The target is the small subunit of exodeoxyribonuclease 7 from Lysinibacillus sphaericus.

Target sequence: MTEKQQTFAEAMTALEEIVRQLEQGDVPLENAIDLYKQGMELSKFCHSKLQHAEEQLVSIVQETGETTAFDPLKGEN

Starting nanobody, numbered sequentially along the chain: QVQLVESGGGLVQPGGSLRLSCAASGFNLRYRAMIWVRQAPGKGPEWIAYILGDVIIDRDDSTKGRFTISRDNAKNTLYLQMTSLKPEDTALYYCARANVTYDDYDYRGPGTQVTVSS

This is the structural model for those sequences.
């Protein structure tokens, strides 16, 4: 285990570079497959971070009680 | 067969410089995330820097600004240029082919020892 964990911003930067390389269209097939696998793992990591942030937001909304009394017809708040 | 072999380590005085090399075979390091890692006796591994394509991410604040990762695609070789070396930099240095999640790798070299001492 290292002292520093991969951040969302770092993962997004790496993912953008992978996409840029793949979009150029000159990557040999075996290397393109490797890049794609790397991109999939980074995408999963980024999704996990966003899902965790959403769960925290949902918890805050539920604690404040915004949803049932104040939002007719909308299914929100 | 994936293989990574480091070289360039040695004994150096504080304030000195070294350039480490990591020769890769069995894959094209241009298209893979690569890292330099160091490990001193009694300490956990420290991830120094990460390179993928044109992107460089410094992972270790204590070496930031002193250590520079680079590569030569034609030689399929990764480098770590170290300057302003301190006794605290004494460690086994190895290169690794990173898995892009969870600060992990699937292959590493045997490492090259760097010793910074008066």
């Amino acid at each position: 285990m290292t002292e520093k964990q991969q951040t969302f911003a770092e993962a997004m930067t790496a993912l953008e570079e992978i996409v840029r390389q793949l979009e150029q269209g000159d990557v040999p097939l075996e290397n393109a497959i490797d890049l794609y696998k790397q991109g999939m793992e980074l995408s999963k990591f980024c999704h996990s971070k966003l899902q965790h942030a959403e769960e925290q937001l949902v918890s805050i909304v539920q604690e404040t009680g915004e949803t049932t009394a104040f939002d007719p017809l909308k299914g929100e708040n | 067969q994936v293989q990574l072999v480091e070289s360039g380590g040695g004994l150096v005085q504080p304030g000195g410089s070294l350039r480490l090399s990591c020769a890769a075979s069995g894959f094209n390091l241009r298209y893979r995330a690569m890292i330099w890692v160091r490990q001193a006796p009694g300490k956990g591994p420290e991830w120094i820097a990460y390179i993928l394509g044109d992107v460089i991410i410094d992972r270790d604040d204590s070496t930031k600004g002193r250590f520079t990762i680079s590569r030569d695609n034609a030689k399929n070789t990764l480098y770590l240029q170290m300057t302003s070396l301190k006794p605290e930099d004494t460690a086994l240095y190895y290169c690794a082919r990173a898995n892009v999640t969870y600060d992990d790798y699937d292959y590493r070299g045997p490492g090259t020892q760097v010793t910074v001492s008066s």

Every structure here is predicted, and every verdict on binding comes from scoring those models rather than from measurement.

Q: The binder's N28 grazes target N31, while A33 and D54 make backbone hydrogen bonds to target Q38 and E17, respectively. What do N28→Y, A33→H and D54→H do together?

A: The candidate is predicted to bind worse, and no reliable pose emerges. Removing the charge repulsion between D54 and target E17 sounds attractive, but its effect cannot be separated from the others. The starting nanobody remains the parent sequence.

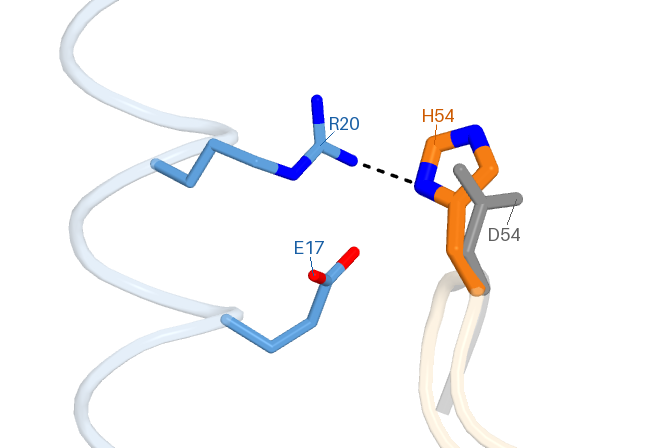
D54→H beside target E17 and R20, with the old side chain gray, the new one orange and target residues blue. Here and below, any dashes link polar atoms that lie close in one sampled model; the discussion ignores those that don't recur across predictions.

Q: In CDR1, R32 lightly brushes target D34 and Q38. How does R32→L fare?

A: It ranks about the same and is not kept. Leucine rests against target D34, suggesting that a positive charge here adds little to this parent sequence.

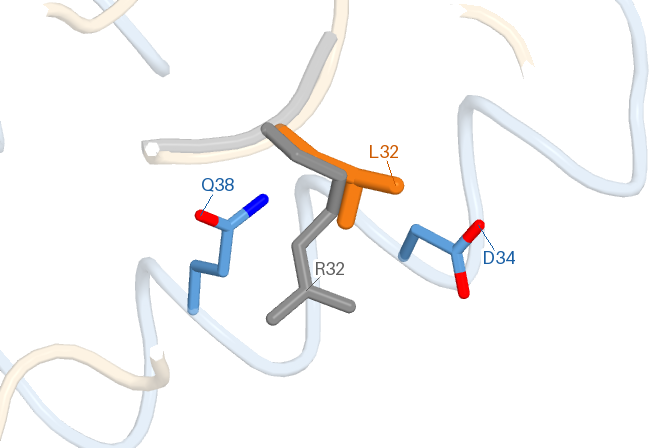
R32→L with target D34 and Q38.

Q: D58 in CDR2 just reaches target E10. What happens with D58→G?

A: Predicted binding is essentially unchanged, so D58 stays. Glycine is equally peripheral. Binder W47 gains contacts with target E3 and K4 while binder R59 loses its salt bridge to target E10, changes that may offset each other.

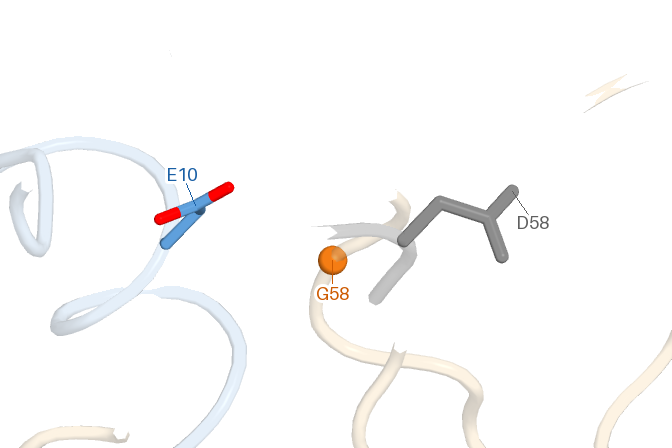
D58→G near target E10.

Q: Binder Y31 lies against target V27, P28, N31 and L35, with a backbone hydrogen bond to Q38. Binder V55 meets target T13 and E17, and binder R59 bonds to target K4 and E10. What comes of Y31→S, V55→N and R59→N?

A: This candidate is expected to be a far weaker binder, and it has no dependable pose. Losing an aromatic ring, a hydrophobic side chain and a charge probably strips away too much, though no single substitution can be blamed.

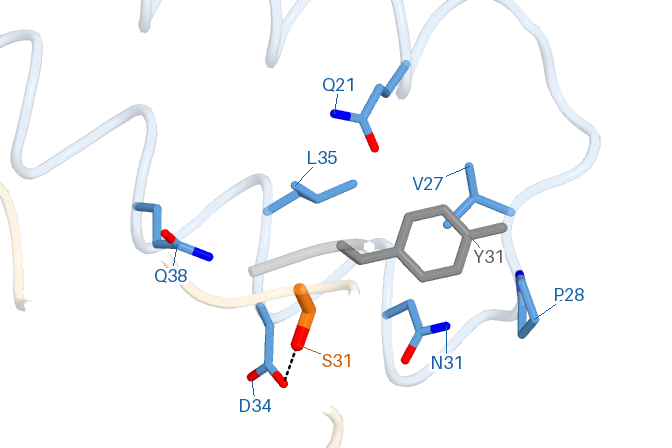
Y31→S among target residues including V27, P28, N31, L35 and Q38.

Q: Binder G53 skims target E17 and Q21, binder R59 holds target K4 and E10, and binder D103 has no lasting contact. What about G53→N, R59→W and D103→Y?

A: The ranking hardly moves, and the parent sequence stays. N53 hydrogen-bonds to target E17 and Y103 lies along target K4, Q5 and Q6, but W59 finds no stable partner. The gains may compensate for losing the arginine.

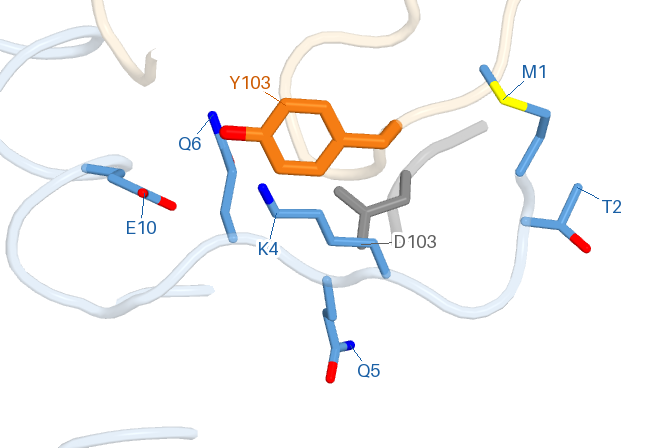
D103→Y with target residues including K4, Q5 and Q6.

Q: Binder N28 makes only glancing contact with target N31. What does N28→Y do alone?

A: It ranks level with the parent sequence and is dropped. Tyrosine also only grazes target N31. The first candidate's decline therefore probably involves one or both histidines.

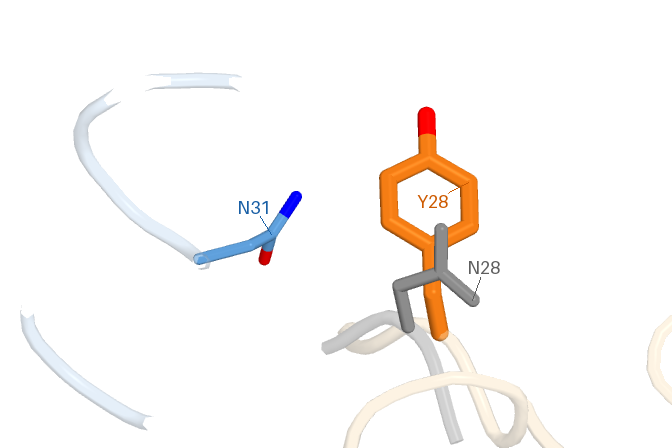
N28→Y next to target N31.

Q: Binder R59 hydrogen-bonds to the backbone of target K4 and forms a salt bridge with target E10. How does R59→Y perform?

A: It underperforms in silico, without a trustworthy pose. A long, positive side chain may suit this spot better than a ring, with the earlier tryptophan perhaps rescued by its accompanying substitutions. The salt bridge alone is an unlikely explanation, since D58→G loses it without penalty.

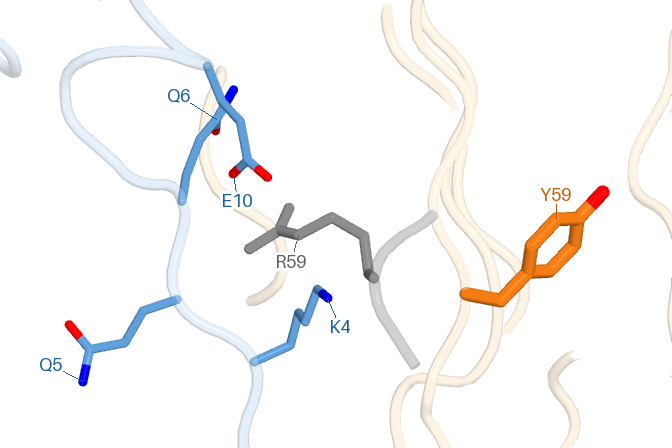
R59→Y with target K4, Q5, Q6 and E10.

Q: N99 in CDR3 has no consistent partner on the target. What follows from N99→R?

A: The candidate is predicted to bind about as well, and it is not adopted. Arginine only brushes target Q38. Binder T101 gains a hydrogen bond to target Q6 while binder V100 loses some packing, possibly an even trade.

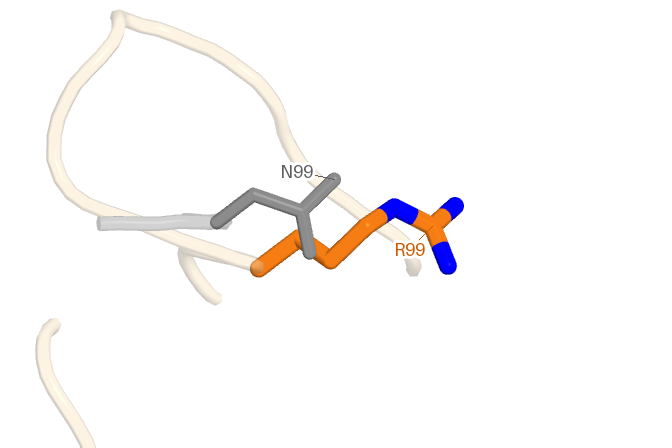
N99→R, with no target residue close enough to draw.

Q: Binder G53 skims target E17 and Q21, and binder D54 bonds through its backbone to target E17. Binder V100 nestles against target Q38, E41 and L42, with a backbone hydrogen bond to Q6. Where do G53→R, D54→N and V100→H lead?

A: The candidate ranks far worse. No convincing pose is found, so contacts cannot identify the cause. Extra bulk at binder position 53 or 100 is one possibility.

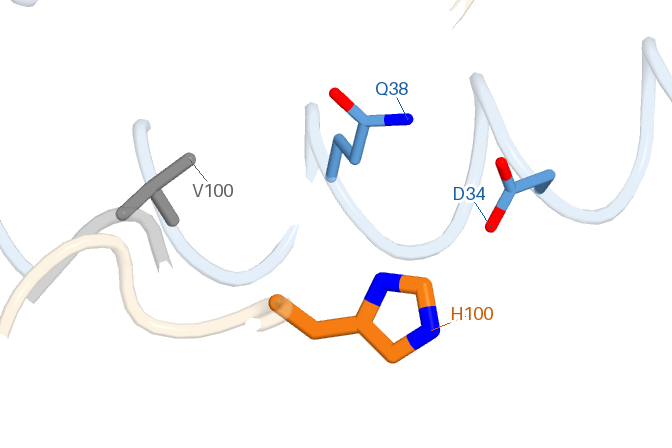
V100→H near target D34 and Q38, with the old binder laid onto the new pose.

Q: Binder T101 makes faint contact with target Q6 and F45. What is the effect of T101→G?

A: Expected binding stays similar, and the parent sequence is retained. Glycine makes a backbone hydrogen bond to target Q6. The threonine side chain appears to contribute little.

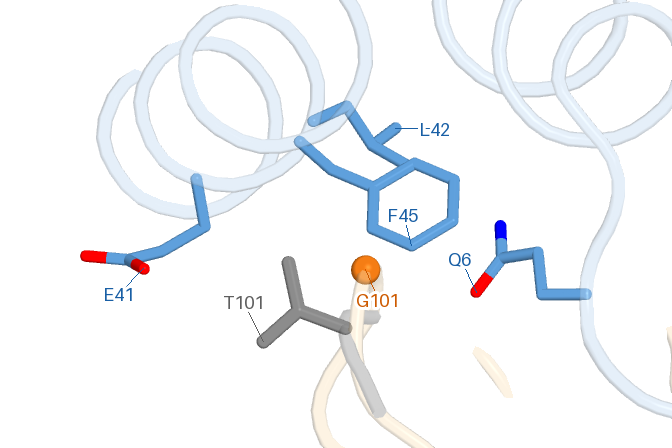
T101→G with target Q6, E41, L42 and F45.

Q: Binder N28 grazes target N31, binder N99 lacks a lasting contact, and binder T101 skims target Q6 and F45. How do N28→D, N99→K and T101→I fare together?

A: This candidate is predicted to bind more tightly and becomes the parent sequence. I101 presses against target E41 and L42, whereas D28 stays peripheral and K99 finds no regular partner. Isoleucine's hydrophobic packing on the helix is a plausible reason, although the combination does not isolate it.

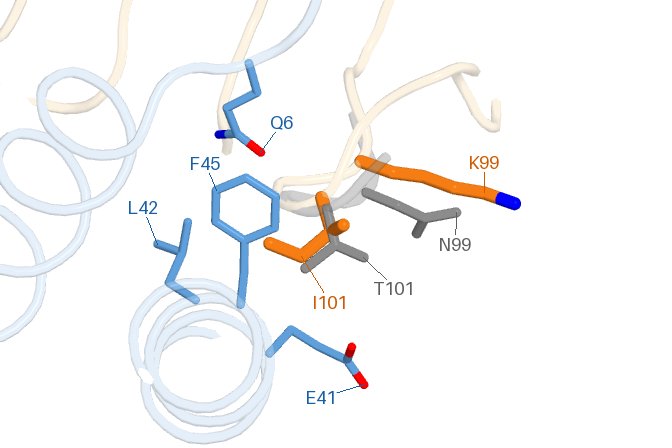
T101→I and N99→K with target Q6, E41, L42 and F45.

Q: A98 in CDR3 makes no sustained contact with the target. What does A98→K do?

A: It outperforms the parent sequence in silico and is carried forward. Lysine is long enough to hydrogen-bond to target Q6. Binder I101 also gains a backbone hydrogen bond with that glutamine, and binder R32 forms a salt bridge with target D34, so the benefit may be partly indirect.

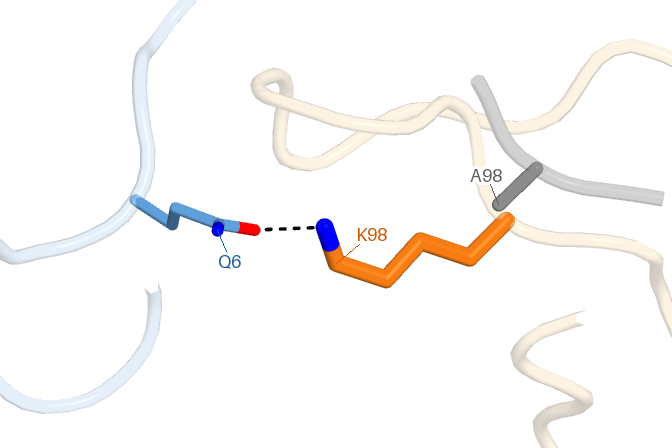
A98→K beside target Q6.

Q: Binder R32 now pairs its charge with target D34. What happens with R32→H?

A: The two rank about equally, so arginine stays. Histidine leans on target D34 without the salt bridge. As with leucine earlier, simple packing seems an adequate replacement.

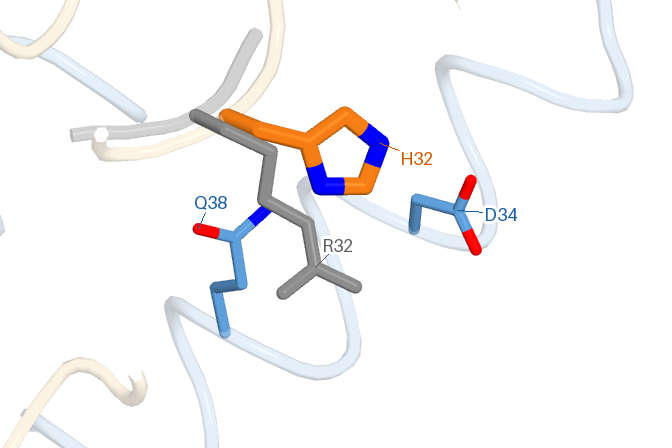
R32→H with target D34 and Q38.

Q: In CDR3, V100 meets target Q6, Q38, E41 and L42, and Y102 rests on target E3 and Q5. Binder D103 contacts target K4 and Q6, near the like charge of E10. What comes of V100→I, Y102→D and D103→F?

A: Predicted binding shows little change, and none is kept. I100 preserves valine's contacts, D102 disengages, and F103 lies along target K4, Q5 and Q6 while its backbone bonds to target T2. Gaining one aromatic contact may balance losing another.

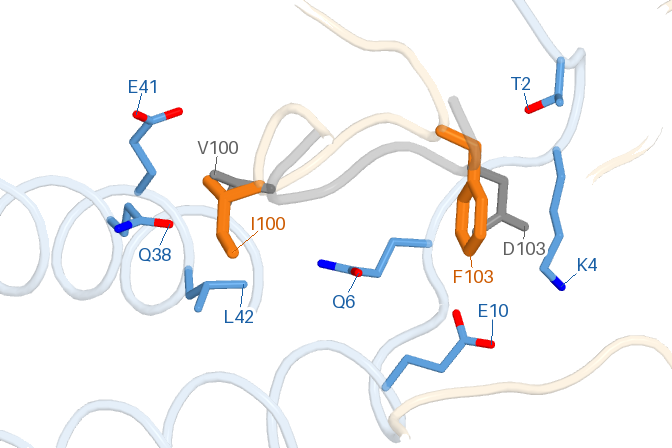
D103→F and V100→I with target residues including T2, K4, Q6, Q38, E41 and L42.

Q: Binder D28 brushes target N31, and binder K99 has no regular partner. Binder I101 covers target E41, L42 and F45 and bonds to the backbone of Q6. How do D28→N, K99→R and I101→G perform?

A: The candidate is predicted to bind more weakly. G101 keeps a backbone hydrogen bond to target Q6 but loses the helix packing, and neither N28 nor R99 engages the target. This fits a useful role for isoleucine that glycine and threonine cannot fill, though again three positions change together.

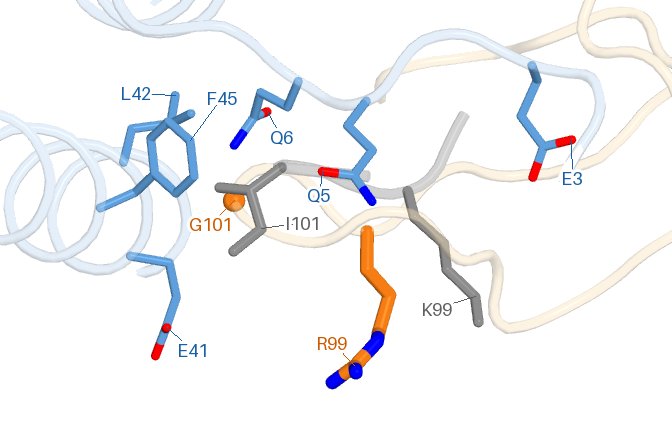
I101→G and K99→R with target residues including Q6, E41, L42 and F45.

Q: R30 in CDR1 makes a backbone hydrogen bond to target Q21. What about R30→L?

A: It ranks much the same and is set aside. Leucine keeps the bond, which does not require a particular side chain. Binder K98 loses its hydrogen bond to target Q6 at no evident cost, so that bond alone may not explain lysine's earlier gain.

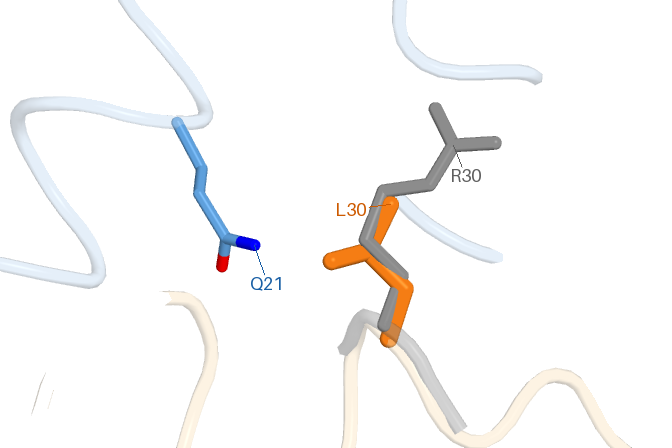
R30→L next to target Q21.

Q: Binder V100 sits against target Q38, E41 and L42, its backbone bonded to Q6. What does V100→H do alone?

A: The result is expected to be a far weaker binder, with no reliable pose. Since isoleucine is tolerated here in a combined candidate, the site probably suits a branched hydrophobic side chain better than a polar ring. This substitution could also account for the earlier decline of the candidate containing it.

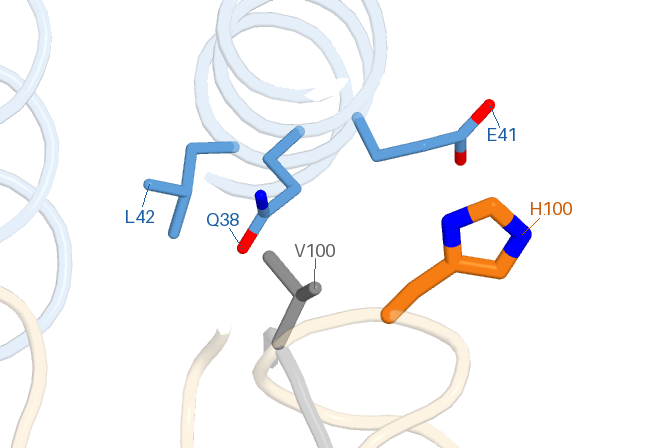
V100→H with target Q38, E41 and L42.

Q: I57 in CDR2 rests against target E10. How does I57→F fare?

A: It ranks slightly better and is kept. Phenylalanine spans target E10, T13 and A14, and binder Y50 gains packing on target E10. The ring probably covers this helix more fully, while contacts lost by binder Y31, L52 and V55 may limit the gain.

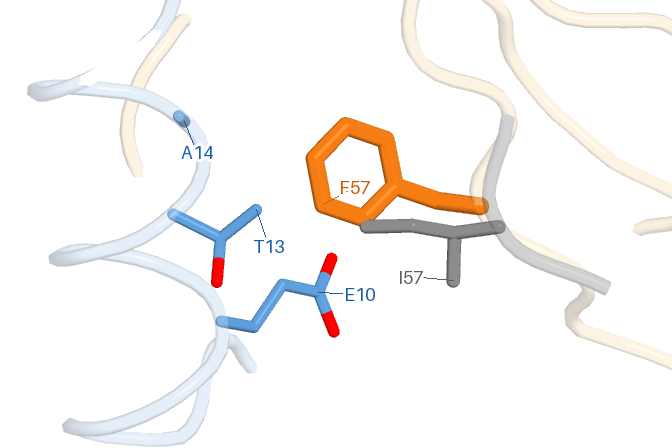
I57→F with target E10, T13 and A14.

The best design overall carries N28→D, I57→F, A98→K, N99→K and T101→I. It is predicted to bind far better than the starting nanobody, with moderate confidence in the modelled interface.

Final sequence: QVQLVESGGGLVQPGGSLRLSCAASGFDLRYRAMIWVRQAPGKGPEWIAYILGDVIFDRDDSTKGRFTISRDNAKNTLYLQMTSLKPEDTALYYCARKKVIYDDYDYRGPGTQVTVSS

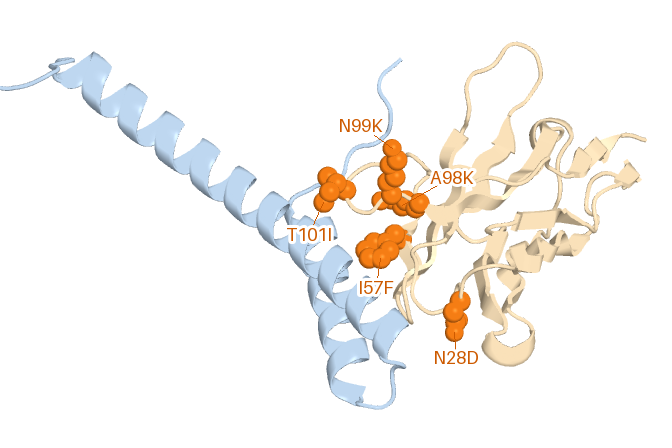
The whole final complex, with the target pale blue, the binder pale orange and side chains that differ from the start as orange spheres.

The predictions favor a binder that lays hydrophobic side chains along the target's helices. In CDR3, that means branched aliphatic residues at 100 and 101, facing target Q38, E41, L42 and F45, supported by lysine at binder position 98. In CDR2, L52 covers target A14 and I18, phenylalanine has a slight edge at 57, and arginine at 59 complements target E10. In CDR1, Y31 lies against target V27, N31 and L35 and looks worth preserving, although it is never changed alone.

Binder positions 28, 30, 32, 58 and 99 appear tolerant of the single substitutions tried. The predictions argue against histidine at 100 and tyrosine at 59 and, less directly, against trimming the side chains at 31 and 101.